Editing a nanobody against an Hpt domain-containing protein

The target is an Hpt domain-containing protein from Candidatus Magnetobacterium casensis: MAFEEDDEVIATYIEETSDRLDEIEDTLLGIHRTSRQEQEALLHGIFRCAHSIKAGANLLNLKHIEAISHSMENVLQFFRQHRHLPDEDAVTVLLSAIDGIRDLLRDIRVGRTSNISPAGVVSIVERLNMLMGQLHKP

The starting binder is a nanobody, numbered straight along its chain like the target: QVQLQESGGGLVQAGGSLRLSCAASGSISSFNNLGWYRQAPGKQRELVAVIVNGVIIYADSVKGRFTISRDNAKNTVYLQMDSLRPEDTAVYYCNAIRSGGTFSQYWGQGTQVTVSS

The two are predicted to dock like this:
Amino acid sequence: MAFEEDDEVIATYIEETSDRLDEIEDTLLGIHRTSRQEQEALLHGIFRCAHSIKAGANLLNLKHIEAISHSMENVLQFFRQHRHLPDEDAVTVLLSAIDGIRDLLRDIRVGRTSNISPAGVVSIVERLNMLMGQLHKP
Amino acid sequence: QVQLQESGGGLVQAGGSLRLSCAASGSISSFNNLGWYRQAPGKQRELVAVIVNGVIIYADSVKGRFTISRDNAKNTVYLQMDSLRPEDTAVYYCNAIRSGGTFSQYWGQGTQVTVSS
Repeated sequence: MAFEEDDEVIATYIEETSDRLDEIEDTLLGIHRTSRQEQEALLHGIFRCAHSIKAGANLLNLKHIEAISHSMENVLQFFRQHRHLPDEDAVTVLLSAIDGIRDLLRDIRVGRTSNISPAGVVSIVERLNMLMGQLHKP
Repeated sequence: QVQLQESGGGLVQAGGSLRLSCAASGSISSFNNLGWYRQAPGKQRELVAVIVNGVIIYADSVKGRFTISRDNAKNTVYLQMDSLRPEDTAVYYCNAIRSGGTFSQYWGQGTQVTVSS
């Protein structure tokens, strides 16, 4: 019973997180072509997606996904709070983070840790943190 | 500016233990990435163990043998190294990154760990 419920919860998390990552990616690639009013709602939406990914990862003890999504959430929150669109460099970093989480989800699905290394996870987090530092430069 | 100073390195026999300390000149509670890297002769600096966004990540080669921890009251990060192997011989560097505001990255000067057969 407990193993069955845990397997279903993790499978649901993988599916929901995959959908949320697709939404973030699609929004990042298209937000510059939307109206200013739509942009505010879209930035709020992708912030909520990142928050949900992080919350689920924390609950399920998925430490590597939690680490990446935490930094991704911080970056998206900056853009949401300042009503500021990410530039090409920010989009590139955010897309690499999305791909990193996709690799981690694939590893969970197949039960292996072959798609991304611990150093790869830290590298993604570091790039997001560096982006945050650049965004706060005077 | 925060300064980082490593200590606790030295010569130890294979199978032995060492505890590295990294003392910060200021509060470490604001750092969201704290950890240890190492560089062996002729090799690139590599991740050993980091605490990032409240989670601990280890390199595969040290998992189960090394333990990272922090003491915010003492502004210190530790690396407990057990079951040491000659392959662990390297200079160990402390690293701290603060984000969420002005990005800041700090490195220590390193402490030598030598593991003999």

All structures and binding effects here are model predictions, so experiments might show something different.

What happens when the nanobody takes I57L in CDR2 together with S99T in CDR3?

Result: The mutant ranks about level with the starting design, which remains the baseline. Ile57 rests against the target's His64, Pro118 and Val122, whereas Leu57 meets Val121, Val122 and Val125. Ser99 lies against the target's Asn129, while Thr99 hydrogen-bonds to Asn74. The whole nanobody shifts, making some contacts and breaking others, so neither edit can be judged separately.

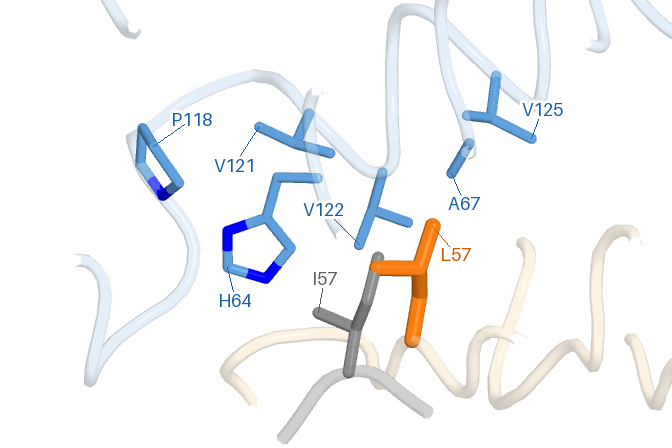
The I57L site with the target's His64, Pro118, Val121, Val122 and Val125, showing the old side chain in gray, the new one in orange and target residues in blue. These views use one predicted model apiece and draw its polar contacts as dashes; some don't hold up in repeat predictions, and the text doesn't count them.

What does F103Y, which adds a hydroxyl to an aromatic ring in CDR3, do?

Result: Predicted affinity increases, and this mutant becomes the baseline. Phe103 sits against the target's Asn129, Met130 and Gly133, and Tyr103 stays with Asn129 and Met130. A more polar ring could suit this partly polar surface, but no new hydrogen bond appears here, and the contacts do not account for the gain.

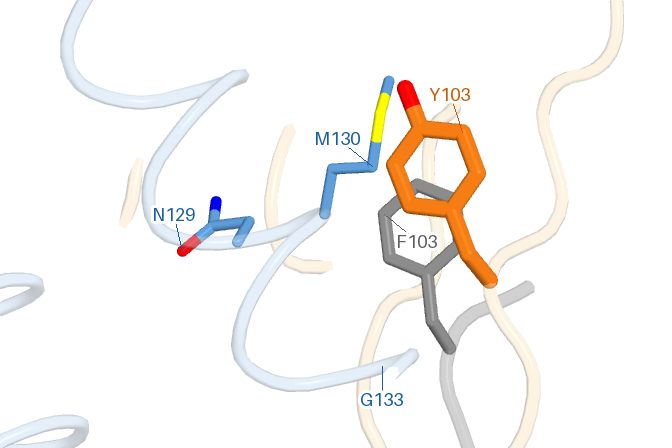
F103Y beside the target's Asn129, Met130 and Gly133.

How does N53R in CDR2 fare?

Result: It ranks far lower, and Asn53 stays. The asparagine leans on the target's His70 and hydrogen-bonds to Ser71. With arginine, the model cannot place the nanobody reliably, so there are no new contacts to compare. A long, flexible, positively charged side chain may be a poor substitute for a neutral partner to that serine.

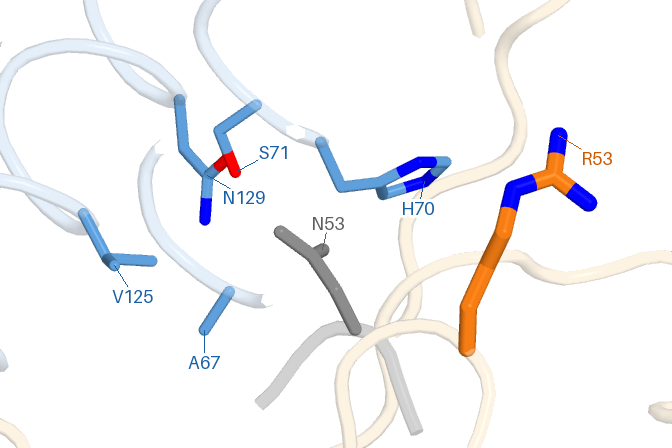
N53R with the target's Ala67, His70 and Ser71.

What about a pair of CDR3 edits, G101A and Y103L?

Result: The mutant scores far below the baseline, and both edits are dropped. Gly101 only grazes the target's Gly133 and His136, while Tyr103 covers Asn129 and Met130. After the edits, no dependable binding arrangement emerges. Alanine could restrict a loop that needs glycine's freedom, or leucine could be a poor replacement for a flat ring, and the pair does not tell us which.

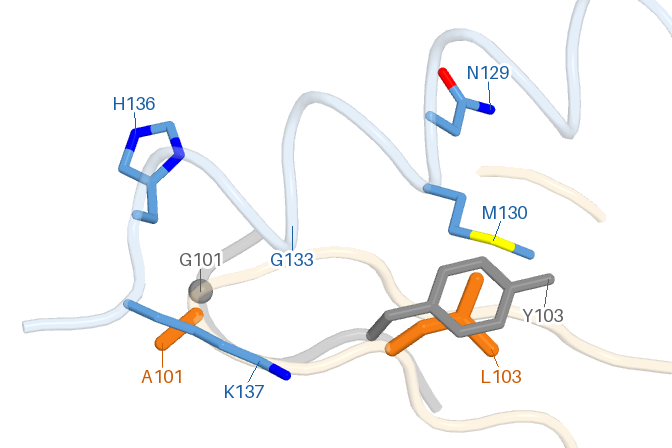
Y103L and G101A, laid onto the earlier design's pose, near the target's Asn129, Met130, Gly133 and His136.

What does tryptophan do at position 53, in the edit N53W?

Result: Predicted affinity is essentially unchanged, so the baseline keeps Asn53. Like asparagine, Trp53 touches the target's His70 and hydrogen-bonds to Ser71. Since such a large residue fits, size alone is unlikely to explain the arginine result. The site seems to accept neutral side chains that can supply the hydrogen bond.

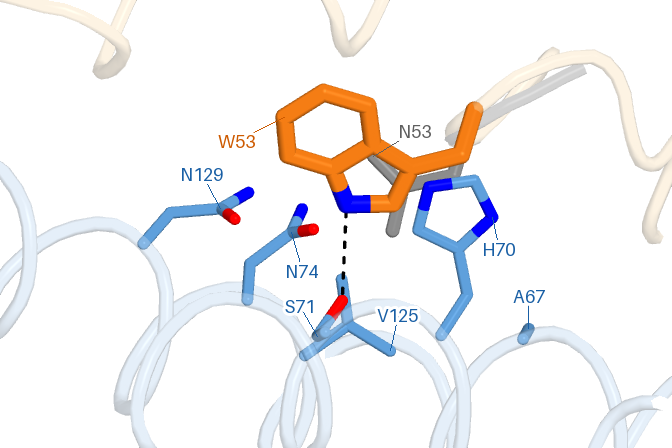
N53W with the target's Ala67, His70, Ser71 and Asn74.

How do N33I in CDR1 and T102P in CDR3 perform together?

Result: The mutant ranks far higher, and both edits enter the baseline. Asn33 forms a hydrogen bond with the target's Glu126. Ile33 gives that up and packs against Val122, Val125 and Glu126. Position 102 has no lasting contact with the target as either threonine or proline.

Nearby, the nanobody's Asn32 gains a hydrogen bond to the target's Asn129, and Val52 reaches Ala67. The nanobody's Ile57 trades the target's Val122 for Val121, while its Asp60 and Ser99 loosen from Pro118 and Asn129 respectively. Covering the target's valines with a hydrophobic side chain is a plausible source of the gain, but proline may also help by stiffening CDR3, and neither edit is tested alone.

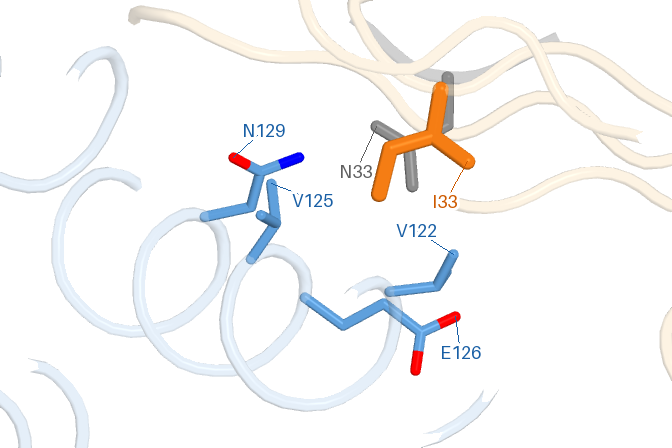
N33I with the target's Val122, Val125, Glu126 and Asn129.

What happens with S99T by itself on this baseline?

Result: Predicted affinity decreases sharply, and Ser99 is retained. Serine only brushes the target's Asn129, whereas threonine presses against it. At the same time, the nanobody's Asn32 loses its hydrogen bond to Asn129, and its Ile33 loses the target's Val122, which Ile57 picks up. The extra methyl group may disturb the CDR1 contacts that arrived with the last pair of edits. That would fit with the earlier Thr99 mutant, which predates those contacts and shows no net penalty.

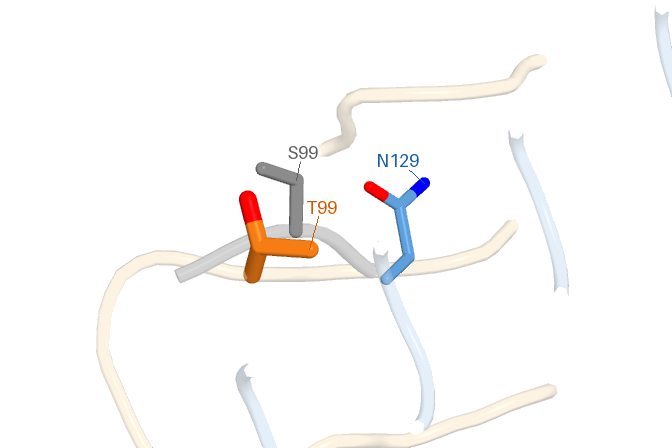
S99T next to the target's Asn129.

What if Y103F returns position 103 to its original residue?

Result: The two designs rank about equally, and Tyr103 stays. Either ring lies against the target's Asn129 and Met130. The hydroxyl's earlier advantage does not show up in this setting, which suggests that the aromatic ring is the more consistent contributor.

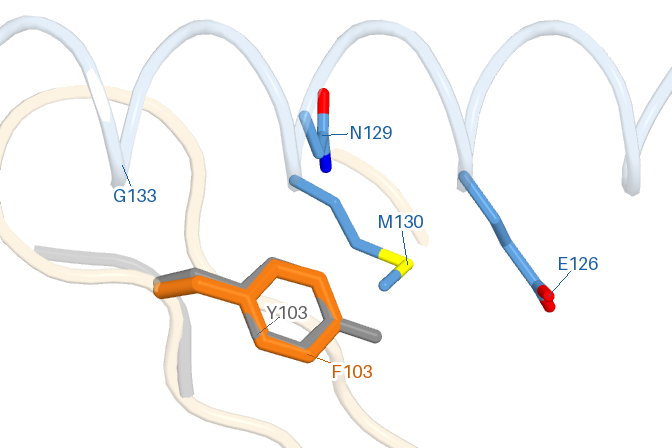
Y103F with the target's Glu126, Asn129, Met130 and Gly133.

How does the nanobody respond to V55D in CDR2 plus G101L in CDR3?

Result: This mutant falls far below the baseline in the ranking, and neither edit is kept. Val55 packs against the target's Lys63 and Glu66, and Gly101 lightly touches Met132, Gly133 and His136. The mutant's position on the target is too uncertain to read contacts from. Aspartate might pair with the lysine, but it could also repel the glutamate, and leucine might crowd the CDR3 loop. Both mutants that replace Gly101 rank far lower, though each carries another edit that could be responsible.

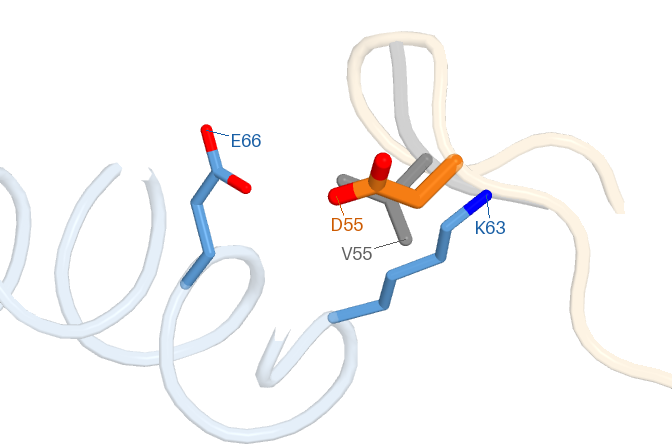
V55D beside the target's Lys63 and Glu66.

What does I57L do without an accompanying edit?

Result: It scores above the baseline and takes its place. Ile57 contacts the target's His64, Pro118 and Val121, and Leu57 keeps these while also reaching Lys63. The nanobody's Val50 now meets the target's Val122, although Leu47 slips off that valine and Ile33 leaves Glu126. Leucine branches farther from the backbone than isoleucine, which may let it fit this patch better. The same edit brings no net gain in the first mutant, where both Thr99 and the overall pose differ.

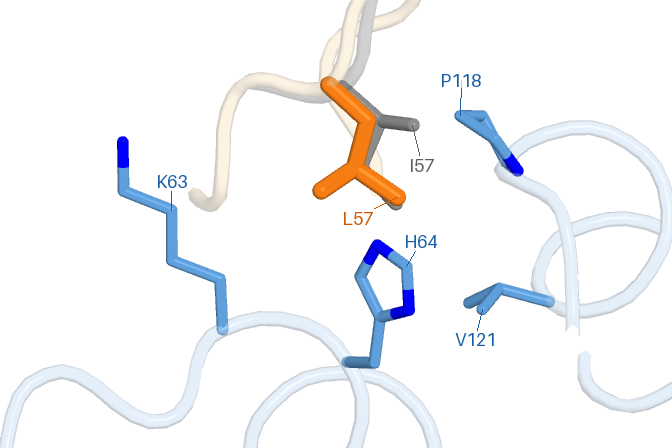
I57L with the target's Lys63, His64, Pro118 and Val121.

What comes of combining Y58Q in CDR2 with S99D in CDR3?

Result: Predicted affinity holds about steady, and the baseline is unchanged. Tyrosine and glutamine at position 58 both just skim the target's Pro118. Ser99 has a faint contact with the target's Asn129, and Asp99 has similarly faint ones with Asn74 and Asn129. Unless the edits offset each other, position 99 tolerates a negative charge, so threonine's trouble may come from its branch close to the backbone.

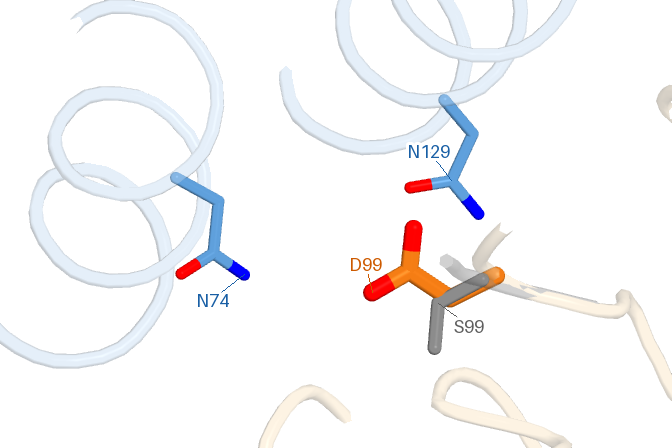
S99D near the target's Asn74 and Asn129.

How does V52F, a larger hydrophobic residue in CDR2, work out?

Result: The mutant ranks much lower, so Val52 remains. Valine nestles against the target's Ala67 and Val125, and with phenylalanine the model finds no trustworthy pose. The likely reason is that the ring needs more room than this spot offers. Position 53 next door accepts tryptophan, so the available space seems to differ greatly between neighbors.

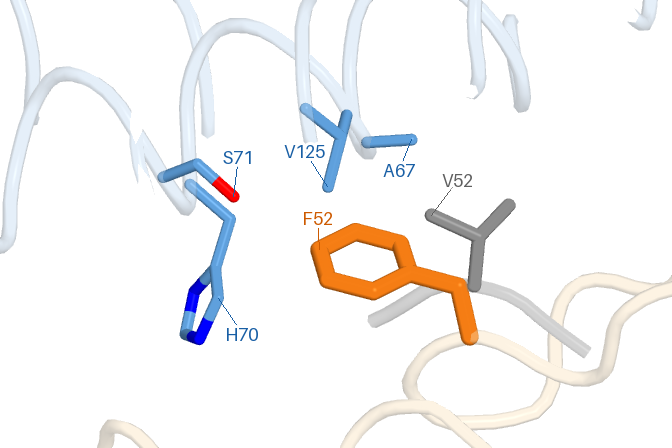
V52F with the target's Ala67, His70, Ser71 and Val125.

What is the effect of making a CDR2 residue polar with I56Q?

Result: The ranking hardly moves, and the edit is not adopted. Both isoleucine and glutamine make only glancing contact with the target's Lys63. The nanobody's Ile33 regains its contact with the target's Glu126, to no evident benefit. Position 56 appears too peripheral for its hydrophobicity to matter much.

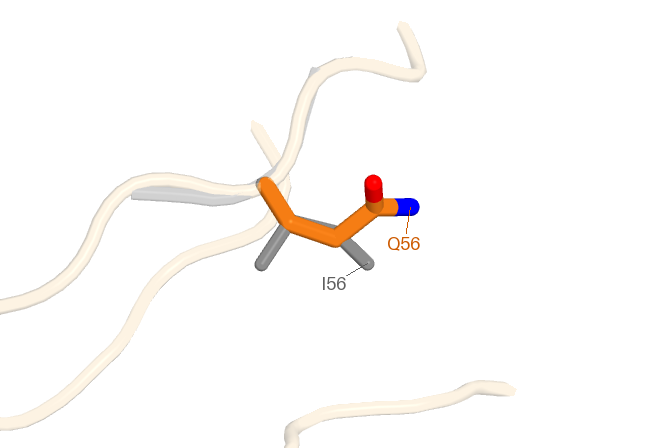
A close-up of I56Q, with no target residue near enough to be drawn.

What happens when Q105N shortens a side chain in CDR3?

Result: The mutant scores on a par with the baseline, which keeps Gln105. Glutamine hydrogen-bonds to the target's Glu126, and so does asparagine. The nanobody's Ile33 again touches that glutamate. Either amide can evidently reach it, which probably explains why the difference in length matters so little.

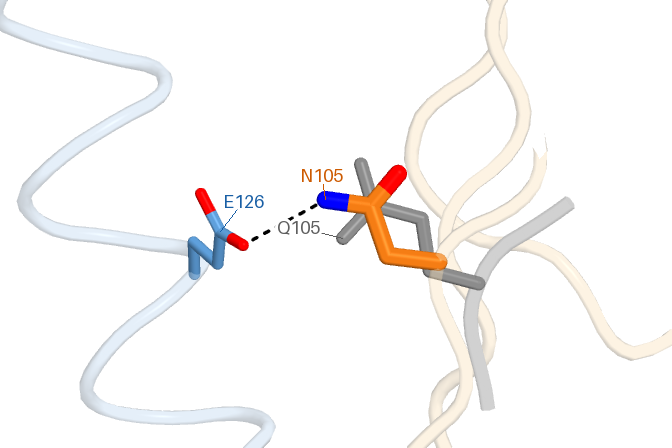
Q105N beside the target's Glu126.

How does L57Y compare with the baseline?

Result: Predicted affinity decreases substantially, and Leu57 stays. Tyr57 retains leucine's contacts with the target's His64, Pro118 and Val121 and even adds a hydrogen bond to His64, but it loses Lys63. The nanobody's Val52 also parts from the target's Ala67, and Val55 from Glu66, while Ile33 regains Glu126. The bulkier ring may push CDR2 away from the target, costing more in packing than the hydrogen bond returns.

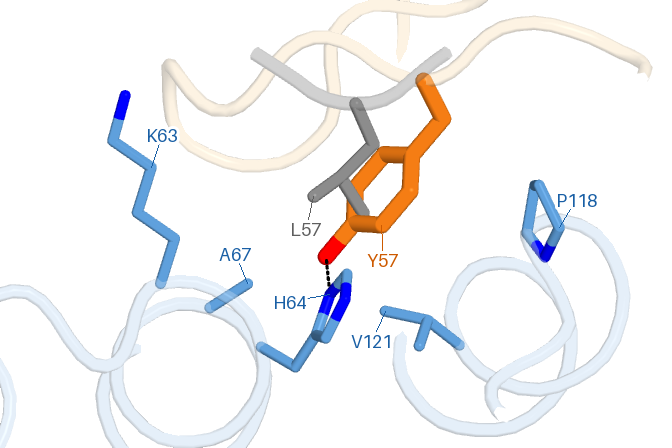
L57Y with the target's Lys63, His64, Ala67, Pro118 and Val121.

What does a negative charge do at position 56, in the edit I56E?

Result: It ranks about the same, so the baseline keeps Ile56. Glutamate, like isoleucine, scarcely reaches the target's Lys63, and no salt bridge appears. Once more, the nanobody's Ile33 picks up the target's Glu126. An opposite charge nearby seems to offer little when the side chains are not placed to pair.

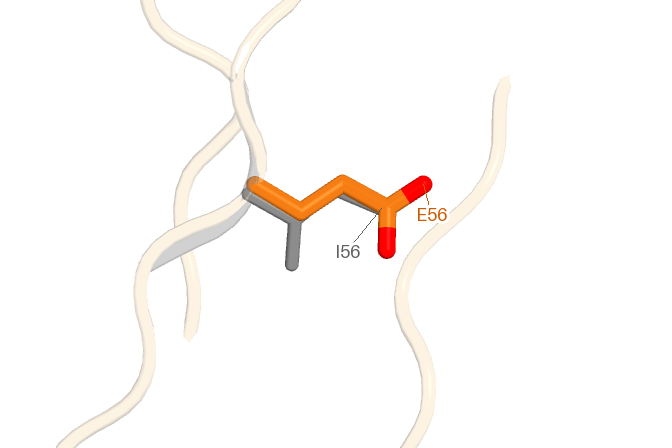
A close-up of I56E, with no target residue within drawing range.

And what of Y58L in CDR2?

Result: There is no meaningful change in predicted affinity, and Tyr58 is retained. Leucine, like tyrosine, makes only marginal contact with the target's Pro118. Together with the glutamine mutant, this suggests that the side chain at position 58 contributes little to the interface.

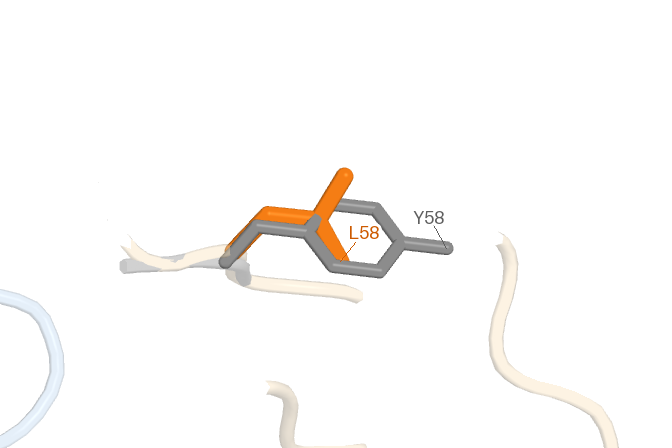
A close-up of Y58L, where no target residue lies close enough to be shown.

The best design overall carries N33I, I57L, T102P and F103Y. It ranks far higher than the starting nanobody, and its interface is predicted with confidence.

Its sequence is: QVQLQESGGGLVQAGGSLRLSCAASGSISSFNILGWYRQAPGKQRELVAVIVNGVILYADSVKGRFTISRDNAKNTVYLQMDSLRPEDTAVYYCNAIRSGGPYSQYWGQGTQVTVSS

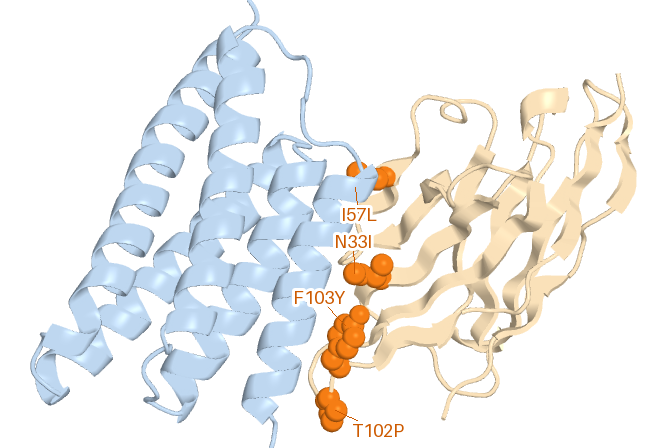
The whole final complex, with the target in pale blue, the nanobody in pale orange and the side chains that differ from the start as orange spheres.

On this helical face of the target, the predictions favor closely fitted aliphatic side chains over Ala67, Pro118, Ala119, Val121, Val122 and Val125. The nanobody supplies Ile33, Leu47, Val50, Val52 and Leu57, with Val55 alongside on the target's Lys63 and Glu66. Leucine is the best of the residues tried at position 57, and the aromatic rings tried at 52 and 57 are strongly disfavored.

Around that patch, the predictions favor neutral hydrogen-bonding partners. The nanobody's Asn53 bonds to the target's Ser71 and the backbone of Ala67, and tryptophan can stand in for it. In the final model, the nanobody's Asn32 and the backbone of Arg98 bond to the target's Asn129. The target's Glu126 takes hydrogen bonds from Tyr103 and Gln105 and lies against Ile97. An aromatic ring at position 103 covers the target's Asn129 and Met130, and either amide serves at 105.

The predictions also argue against arginine at position 53 and, in the improved design, threonine at 99. Keeping Val55, Gly101, Pro102 and the ring at 103 is the cautious choice, since the evidence for each comes from paired edits. Positions 56 and 58 accept varied chemistry, but none of the replacements there improves predicted affinity.